The surface this binder covers is mostly helical and rich in arginine, with a tryptophan, leucines and prolines among the charges. It belongs to a TfoX C-terminal domain-containing protein from Sphaerotilaceae, and its partner is a 67-residue minibinder. Every structure and outcome here comes from computation, with no affinity measured.

Target sequence: MHSDVVSAGWQGLGPRSREQLAAIGIDTPDRLRSCDAFDAYARIKARWPGASRNLVYALLGAQEGRDWRDIARERRTEVLLRLDAMGLAPR

Starting binder: MTVEEIIELMEKAYAEGDYEKFENIADIYYYLYKRLKLIKLTEEEEKEFLDVGIDLMEKRMKELDAQ

Backbone model:
């Protein structure tokens, strides 16, 4: 499937992640671009406890047009510190 | 603890389906060597740790998307 319209602005976010984002109201590229990635993750994690922390990297990657693997390699400390401040990091 | 031992712990947790434990091991070890500098890694060791961890992170995201 190369439905470019559906995939535009959703780089690194698969179908399940998009469904979860839509369920919390992030269902357009503009909403994804403007949302707080950490807040979105927190809301998704609260509803689906099996959600992976990798979703934060994927959200940041999609917002910035970057490969989330690079986000996870380069910005992991920043992400972990922010999650810790929210009570969502490993204890 | 050597980078090899940490990689083995990450892989074991993943194989057991304990993905939270996998993520915790990967993130805590990263924090220890990168932020706190309590562990020293060569460039080769850092690359190996990051590559294994990130490949497993990607594999897990694909598994979740396939559900």
């Amino acid at each position: 499937m190369h439905s470019d319209v559906v995939s535009a602005g959703w780089q690194g976010l698969g179908p399940r992640s998009r469904e979860q984002l839509a369920a919390i109201g992030i269902d357009t590229p503009d909403r994804l671009r403007s949302c707080d990635a950490f807040d979105a993750y927190a809301r998704i994690k609260a509803r689906w406890p099996g959600a992976s922390r990798n979703l934060v990297y994927a959200l940041l990657g999609a917002q910035e047009g970057r490969d989330w693997r690079d986000i996870a390699r380069e910005r992991r400390t920043e992400v972990l510190l922010r999650l810790d401040a929210m009570g969502l990091a490993p204890r | 603890m050597t980078v090899e031992e940490i990689i083995e712990l990450m892989e074991k947790a993943y194989a057991e389906g304990d993905y939270e434990k996998f993520e915790n091991i990967a993130d805590i070890y990263y924090y220890l060597y990168k932020r706190l500098k309590l562990i020293k890694l060569t460039e080769e060791e850092e690359k190996e740790f990051l590559d294994v961890g990130i490949d497993l992170m990607e594999k897990r995201m694909k598994e979740l998307d396939a559900q």

Each round mutates the current lead, initially the starting binder. Target residues are marked as such, and all others are the binder's.

Round 1 makes A26->F/M57->L. A26 grazes target R76, while M57 rests against target N54, Y57 and W68, its backbone hydrogen-bonding to that asparagine. What happens to complex formation?

Result: It is predicted to be strongly favoured, and this becomes the current lead. F26 packs against target R76, while L57 keeps only the packing with target N54. I54 and L64 gain contact with target W68 and R16, respectively. An aromatic ring plausibly suits arginine's broad side chain, but neither mutation can be credited alone.

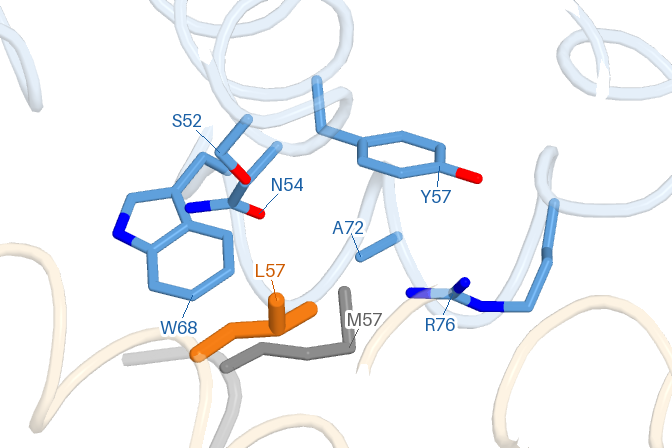
M57->L near target N54, Y57 and W68, with the old side chain gray, the new one orange and target residues blue. In every panel, a dashed line is a polar contact in that particular model; some don't hold up in repeat predictions, and the text doesn't count them.

In round 2, E58->A replaces a glutamate that lies against target W68 and forms a salt bridge with target R69. Is affinity expected to increase?

Result: No, a large decrease is expected. Alanine still touches target W68, so the missing salt bridge is the likely cost.

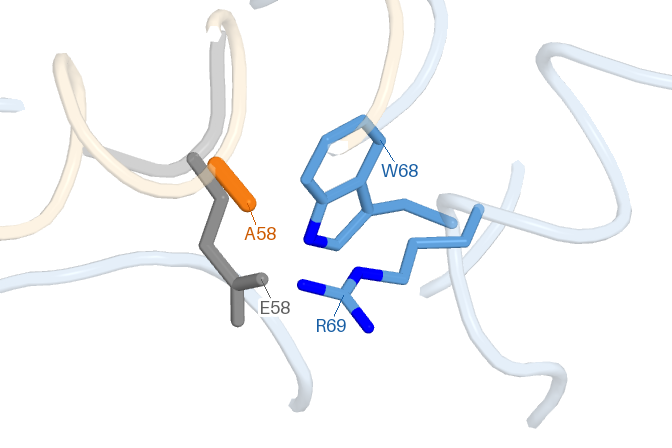
E58->A beside target W68 and R69.

Round 3 tries Y31->L, where the tyrosine leans on target L81. Does this raise, lower or preserve binding?

Result: It raises predicted binding and is carried forward. L31 sits against target L80 instead, perhaps because a compact, nonpolar side chain fits this leucine patch more comfortably.

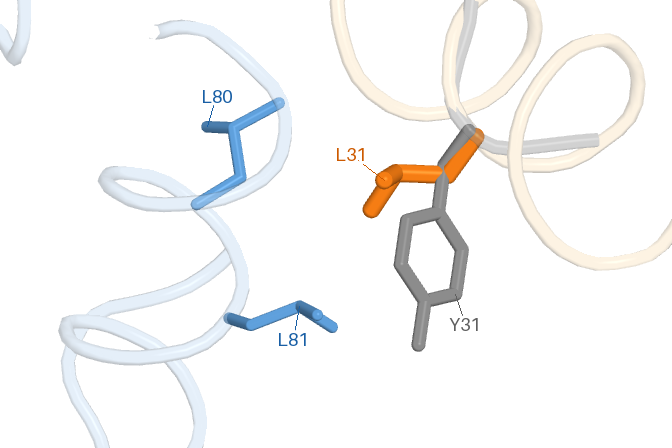
Y31->L beside target L80 and L81.

Round 4 brings N24->D/D65->Y. N24 hydrogen-bonds to target R53 and touches target P90; D65 covers target G14 and P15 and bonds to the backbone of target R16. If built, would this variant beat the current lead?

Result: Probably not; they are predicted to be about even, and the lead stays. D24 forms a salt bridge with target R53, and Y65 meets target R16, S17 and L55. E23 loses some contact with target S52 and R53, so gains and losses may cancel.

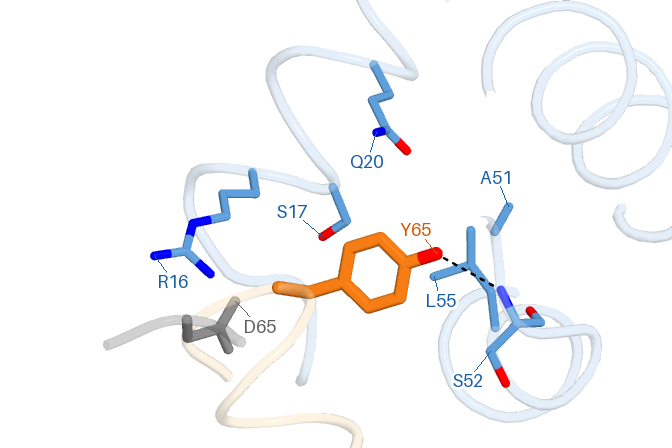
D65->Y near target R16, S17, S52 and L55, with the old binder laid onto the new pose.

Round 5 tests E23->Y/N24->I/D65->K. E23 hydrogen-bonds with target S52 and R53, while N24 and D65 start with the same partners as before. Is this a worse binder than the current lead?

Result: Yes, it is predicted to bind far worse. It cannot be placed reliably on the target, so no contacts explain the result. Removing acids and adding a lysine may suit this positive surface poorly.

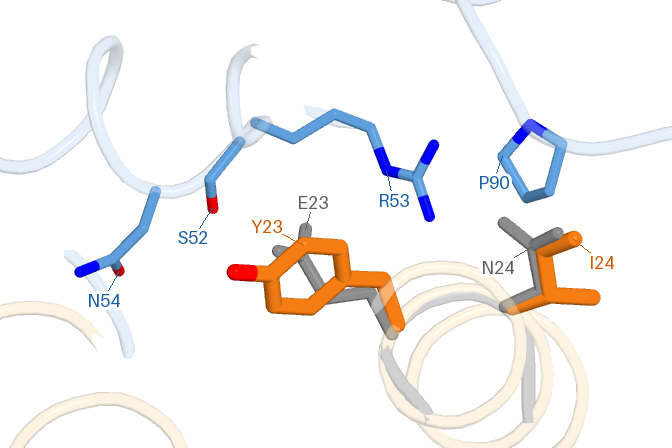
E23->Y/N24->I near target S52, R53 and P90, with the variant laid onto the earlier design's pose.

Round 6 applies E58->A to the lead that now carries L31. E58 again engages target W68 and R69. Is the mutation affinity-enhancing, affinity-reducing or neutral?

Result: It is computed to be affinity-reducing. The tryptophan contact survives and the salt bridge goes, again suggesting that the charge pair matters.

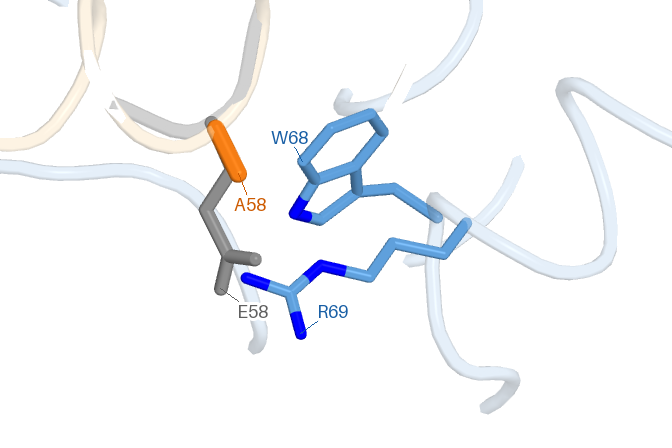
E58->A with target W68 and R69.

Round 7 combines E23->K/F26->H/D65->K. E23 holds target S52 and R53, F26 lies on target R76, and D65 meets target G14 through R16. How does complex formation respond?

Result: It is predicted to be strongly disfavoured, and no dependable bound arrangement emerges. Repulsion between the lysines and the target's arginines is plausible, though the mutations cannot be separated.

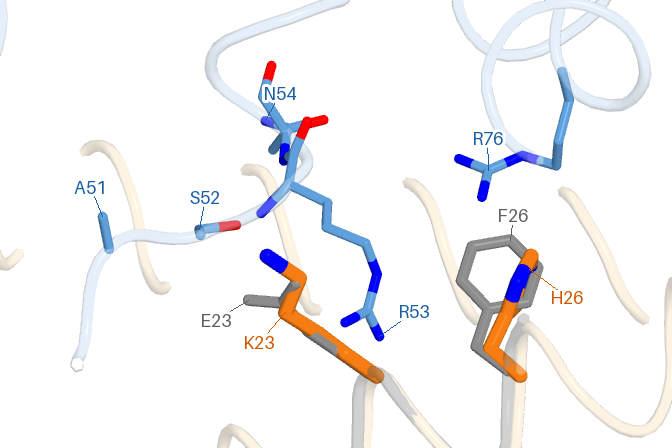
E23->K/F26->H near target S52, R53 and R76, with the variant superimposed on the earlier design's pose.

Round 8 makes E23->N/L50->Q. E23 bonds with target S52 and R53, while L50 only brushes target R73 and R76. Should we expect higher affinity?

Result: No, a large decrease is expected. N23 loses the hydrogen bonds and scarcely reaches target R53, while Q50 skims target A72, R73 and R76. The lost bonds may matter, but either mutation could contribute.

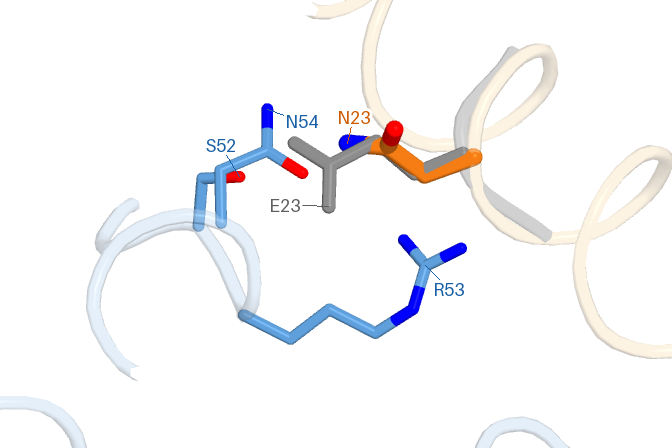
E23->N beside target S52, R53 and N54.

Round 9 tries E23->D/F26->Y/D65->T, changing the residues that meet target S52 and R53, target R76, and target G14 through R16, respectively. Does binding rise, fall or hold?

Result: Predicted binding falls sharply, with no trustworthy placement to show why. Aspartate keeps the charge but has a shorter reach, which is one possible cause among these changes.

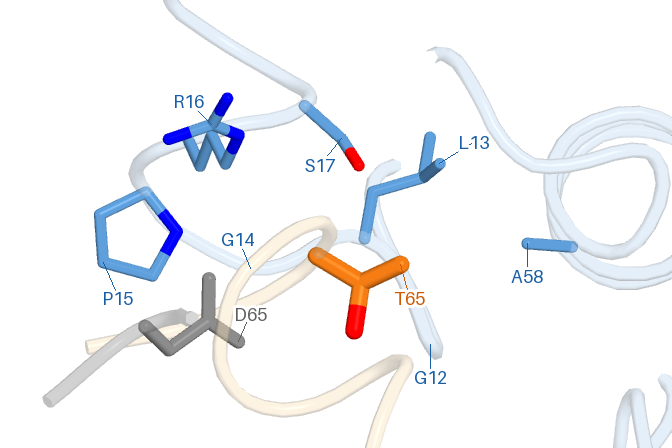
D65->T near target G14, P15 and R16, with the variant laid onto the earlier design's pose.

Round 10 brings E11->K/L41->F/M61->Q. E11, in the first helix, and L41, in a loop, have no lasting target contact; M61 rests on target N54 and W68. Would this variant outbind the current lead?

Result: Most likely, yes; it is predicted to bind better and becomes the lead. K11 and F41 still have no steady partner, Q61 just grazes target G14, and Y30 gains a hydrogen bond to the backbone of target T77. The contacts do not clearly explain the gain.

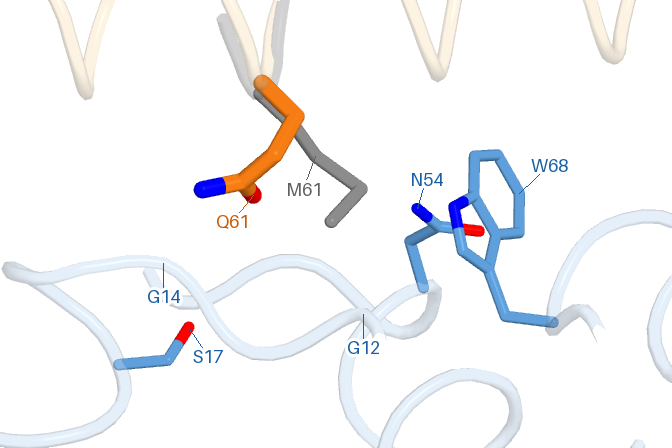
M61->Q near target G14, N54 and W68.

Round 11 makes F26->A/L57->M, restoring the starting residues. F26 presently touches target R76, and L57 touches target N54. Is the binder worse afterwards?

Result: Yes, it is modelled to bind far worse. A26 hardly reaches target R76, M57 shifts to target W68, and Y30 lets go of target T77. This supports F26 and L57 as a pair, without separating them.

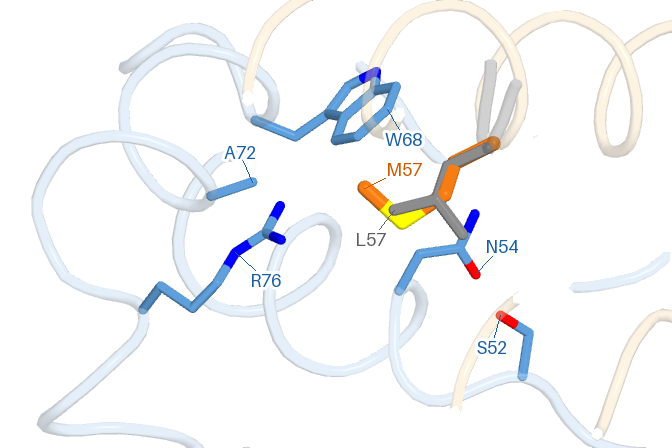
L57->M near target N54 and W68.

In round 12, L50->N replaces a leucine that now sits against target R73. Would you call it affinity-enhancing, affinity-reducing or neutral?

Result: It is predicted to be strongly affinity-reducing. N50 makes only glancing contact with target R76. Leucine probably covers the hydrocarbon stem of target R73 in a way that a short, polar amide cannot.

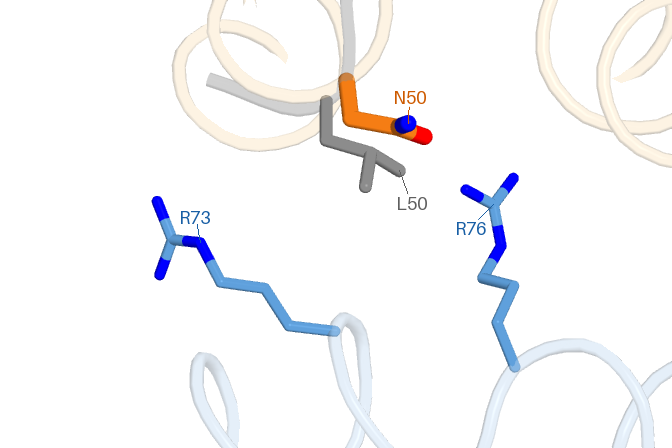
L50->N beside target R73 and R76.

Round 13 tests E23->Y/Q67->E. E23 bonds with target S52 and R53, and the terminal Q67 brushes target R16. What do you predict for complex formation?

Result: It is predicted to be strongly disfavoured. Y23 keeps a bond to target S52, but positions 23 and 24 both lose their hydrogen bonds with target R53. E67 finds no steady partner. The bulky ring may disturb this polar network, though it is not tested alone.

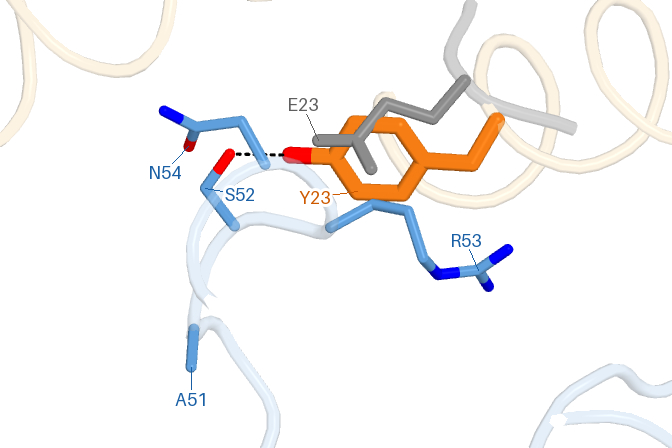
E23->Y near target S52, R53 and N54.

Round 14 tries D51->N, at an aspartate that forms a salt bridge with target R73. Is affinity expected to increase?

Result: No, little change is expected, and the lead keeps D51. N51 hydrogen-bonds to the same arginine, suggesting that a neutral polar partner suffices here.

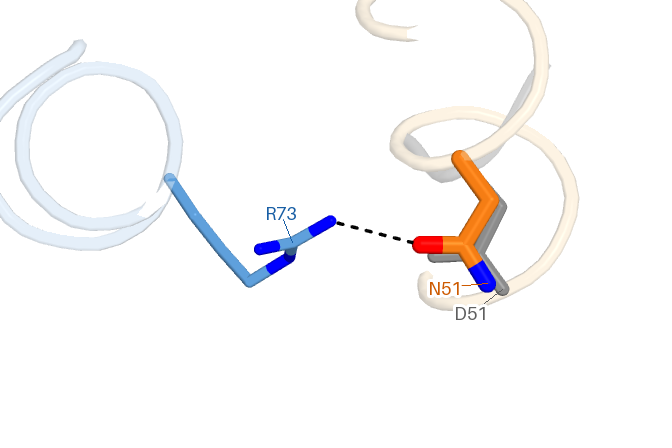
D51->N beside target R73.

Round 15 makes E23->S alone, at the glutamate bonded to target S52 and R53. Does it raise, lower or preserve binding?

Result: It greatly lowers predicted binding. S23 hydrogen-bonds to target R53 but loses target S52. This isolates position 23 and suggests that glutamate's reach, its charge or both are important.

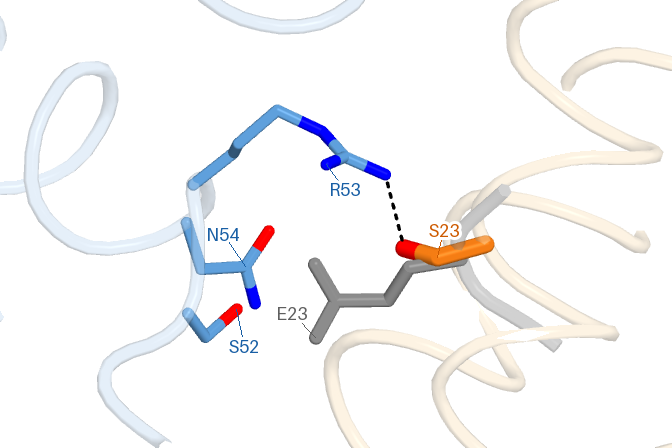
E23->S beside target S52, R53 and N54.

Round 16 combines F26->L/R35->K/D65->E. F26 contacts target R76, R35 contacts target L81, and D65 contacts target G14 and P15. If built, would this beat the current lead?

Result: Probably not; it is predicted to fall far short. L26 and K35 keep their partners, and E65 adds hydrogen bonds to target R16 and S17. Y30 loses its bond to the backbone of target T77 and its contact with target L80, which may outweigh those additions.

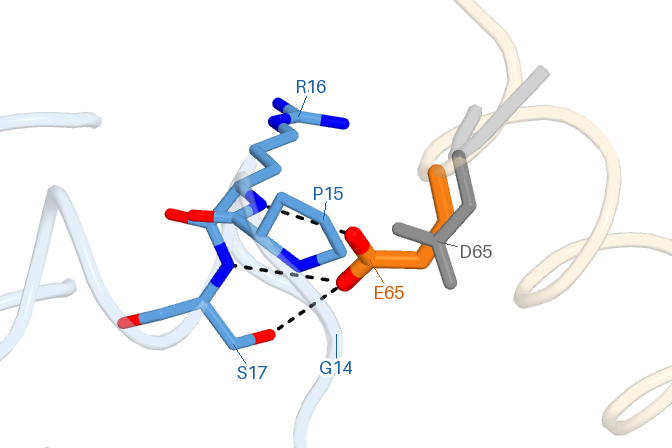
D65->E near target G14, P15, R16 and S17.

Round 17 tries L50->A, at the leucine resting on target R73. Is this a worse binder than the current lead?

Result: Yes, it is predicted to bind worse. A50 scarcely reaches target R73, and Y30 loses the same contacts as in round 16. The penalty is milder than with asparagine, so both size and nonpolar character probably count.

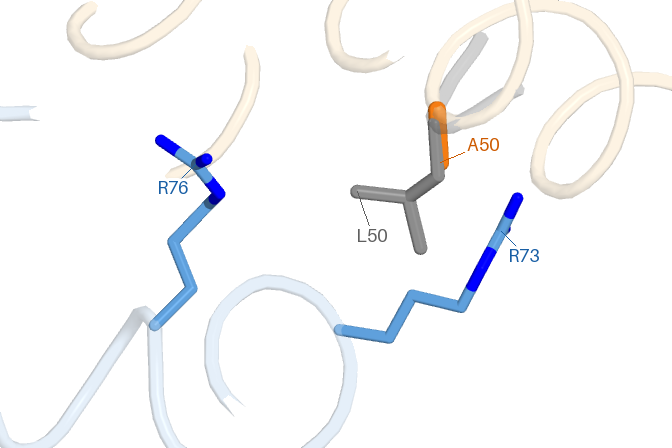
L50->A beside target R73 and R76.

Round 18 makes L31->F/L57->Y, at leucines touching target L80 and N54, respectively. Is the pair affinity-enhancing, affinity-reducing or neutral?

Result: It is computed to be affinity-reducing. Both partners remain and Y57 adds target W68, but L50 slips off target R73. One or both larger rings may nudge the helices out of their fit.

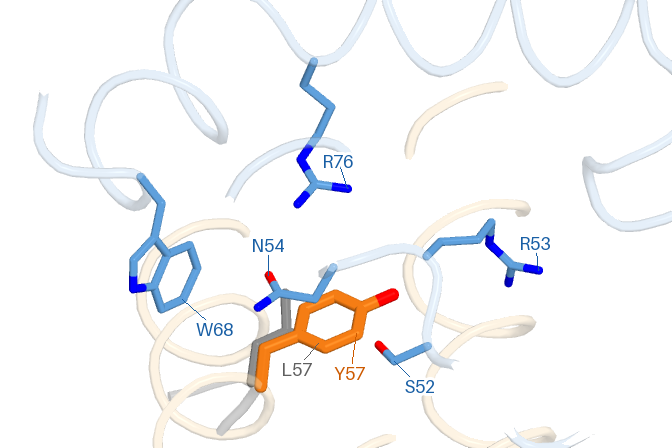
L57->Y near target N54 and W68.

The best design overall is the lead from round 10, carrying E11->K/A26->F/Y31->L/L41->F/M57->L/M61->Q. It is predicted to bind far better than the start, and its interface is modelled with confidence.

Final binder: MTVEEIIELMKKAYAEGDYEKFENIFDIYYLLYKRLKLIKFTEEEEKEFLDVGIDLLEKRQKELDAQ

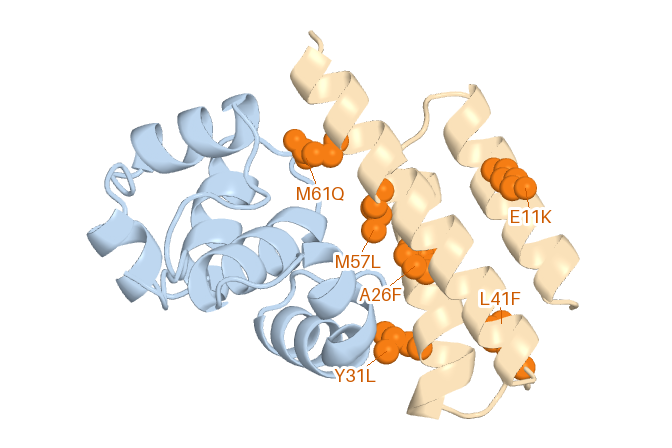
The whole final complex, with the target pale blue, the binder pale orange and side chains that differ from the start as orange spheres.

What, then, does this target want? The predictions favour a binder that meets its arginines with both acidic partners and nonpolar surface. On the second helix, that means glutamate at 23 for target S52 and R53, and phenylalanine at 26 against target R76, supported together with leucine at 57. Leucine at 31 suits target L80. D27 pairs with target R53 and R76, and Y30 lies across target R76, T77 and L80, though neither is tested by mutation.

On the third helix, the predictions favour leucine at 50 against target R73, leucine at 57 beside target N54, and glutamate at 58 for target R69, with the untested I54 packed in their midst. Position 51 accepts either aspartate or asparagine.

They argue against replacing E23, trimming E58 to alanine, or making position 50 small or polar. Less certainly, since these mutations come in groups, they disfavour lysines at 23 and 65 and larger rings at 31 and 57.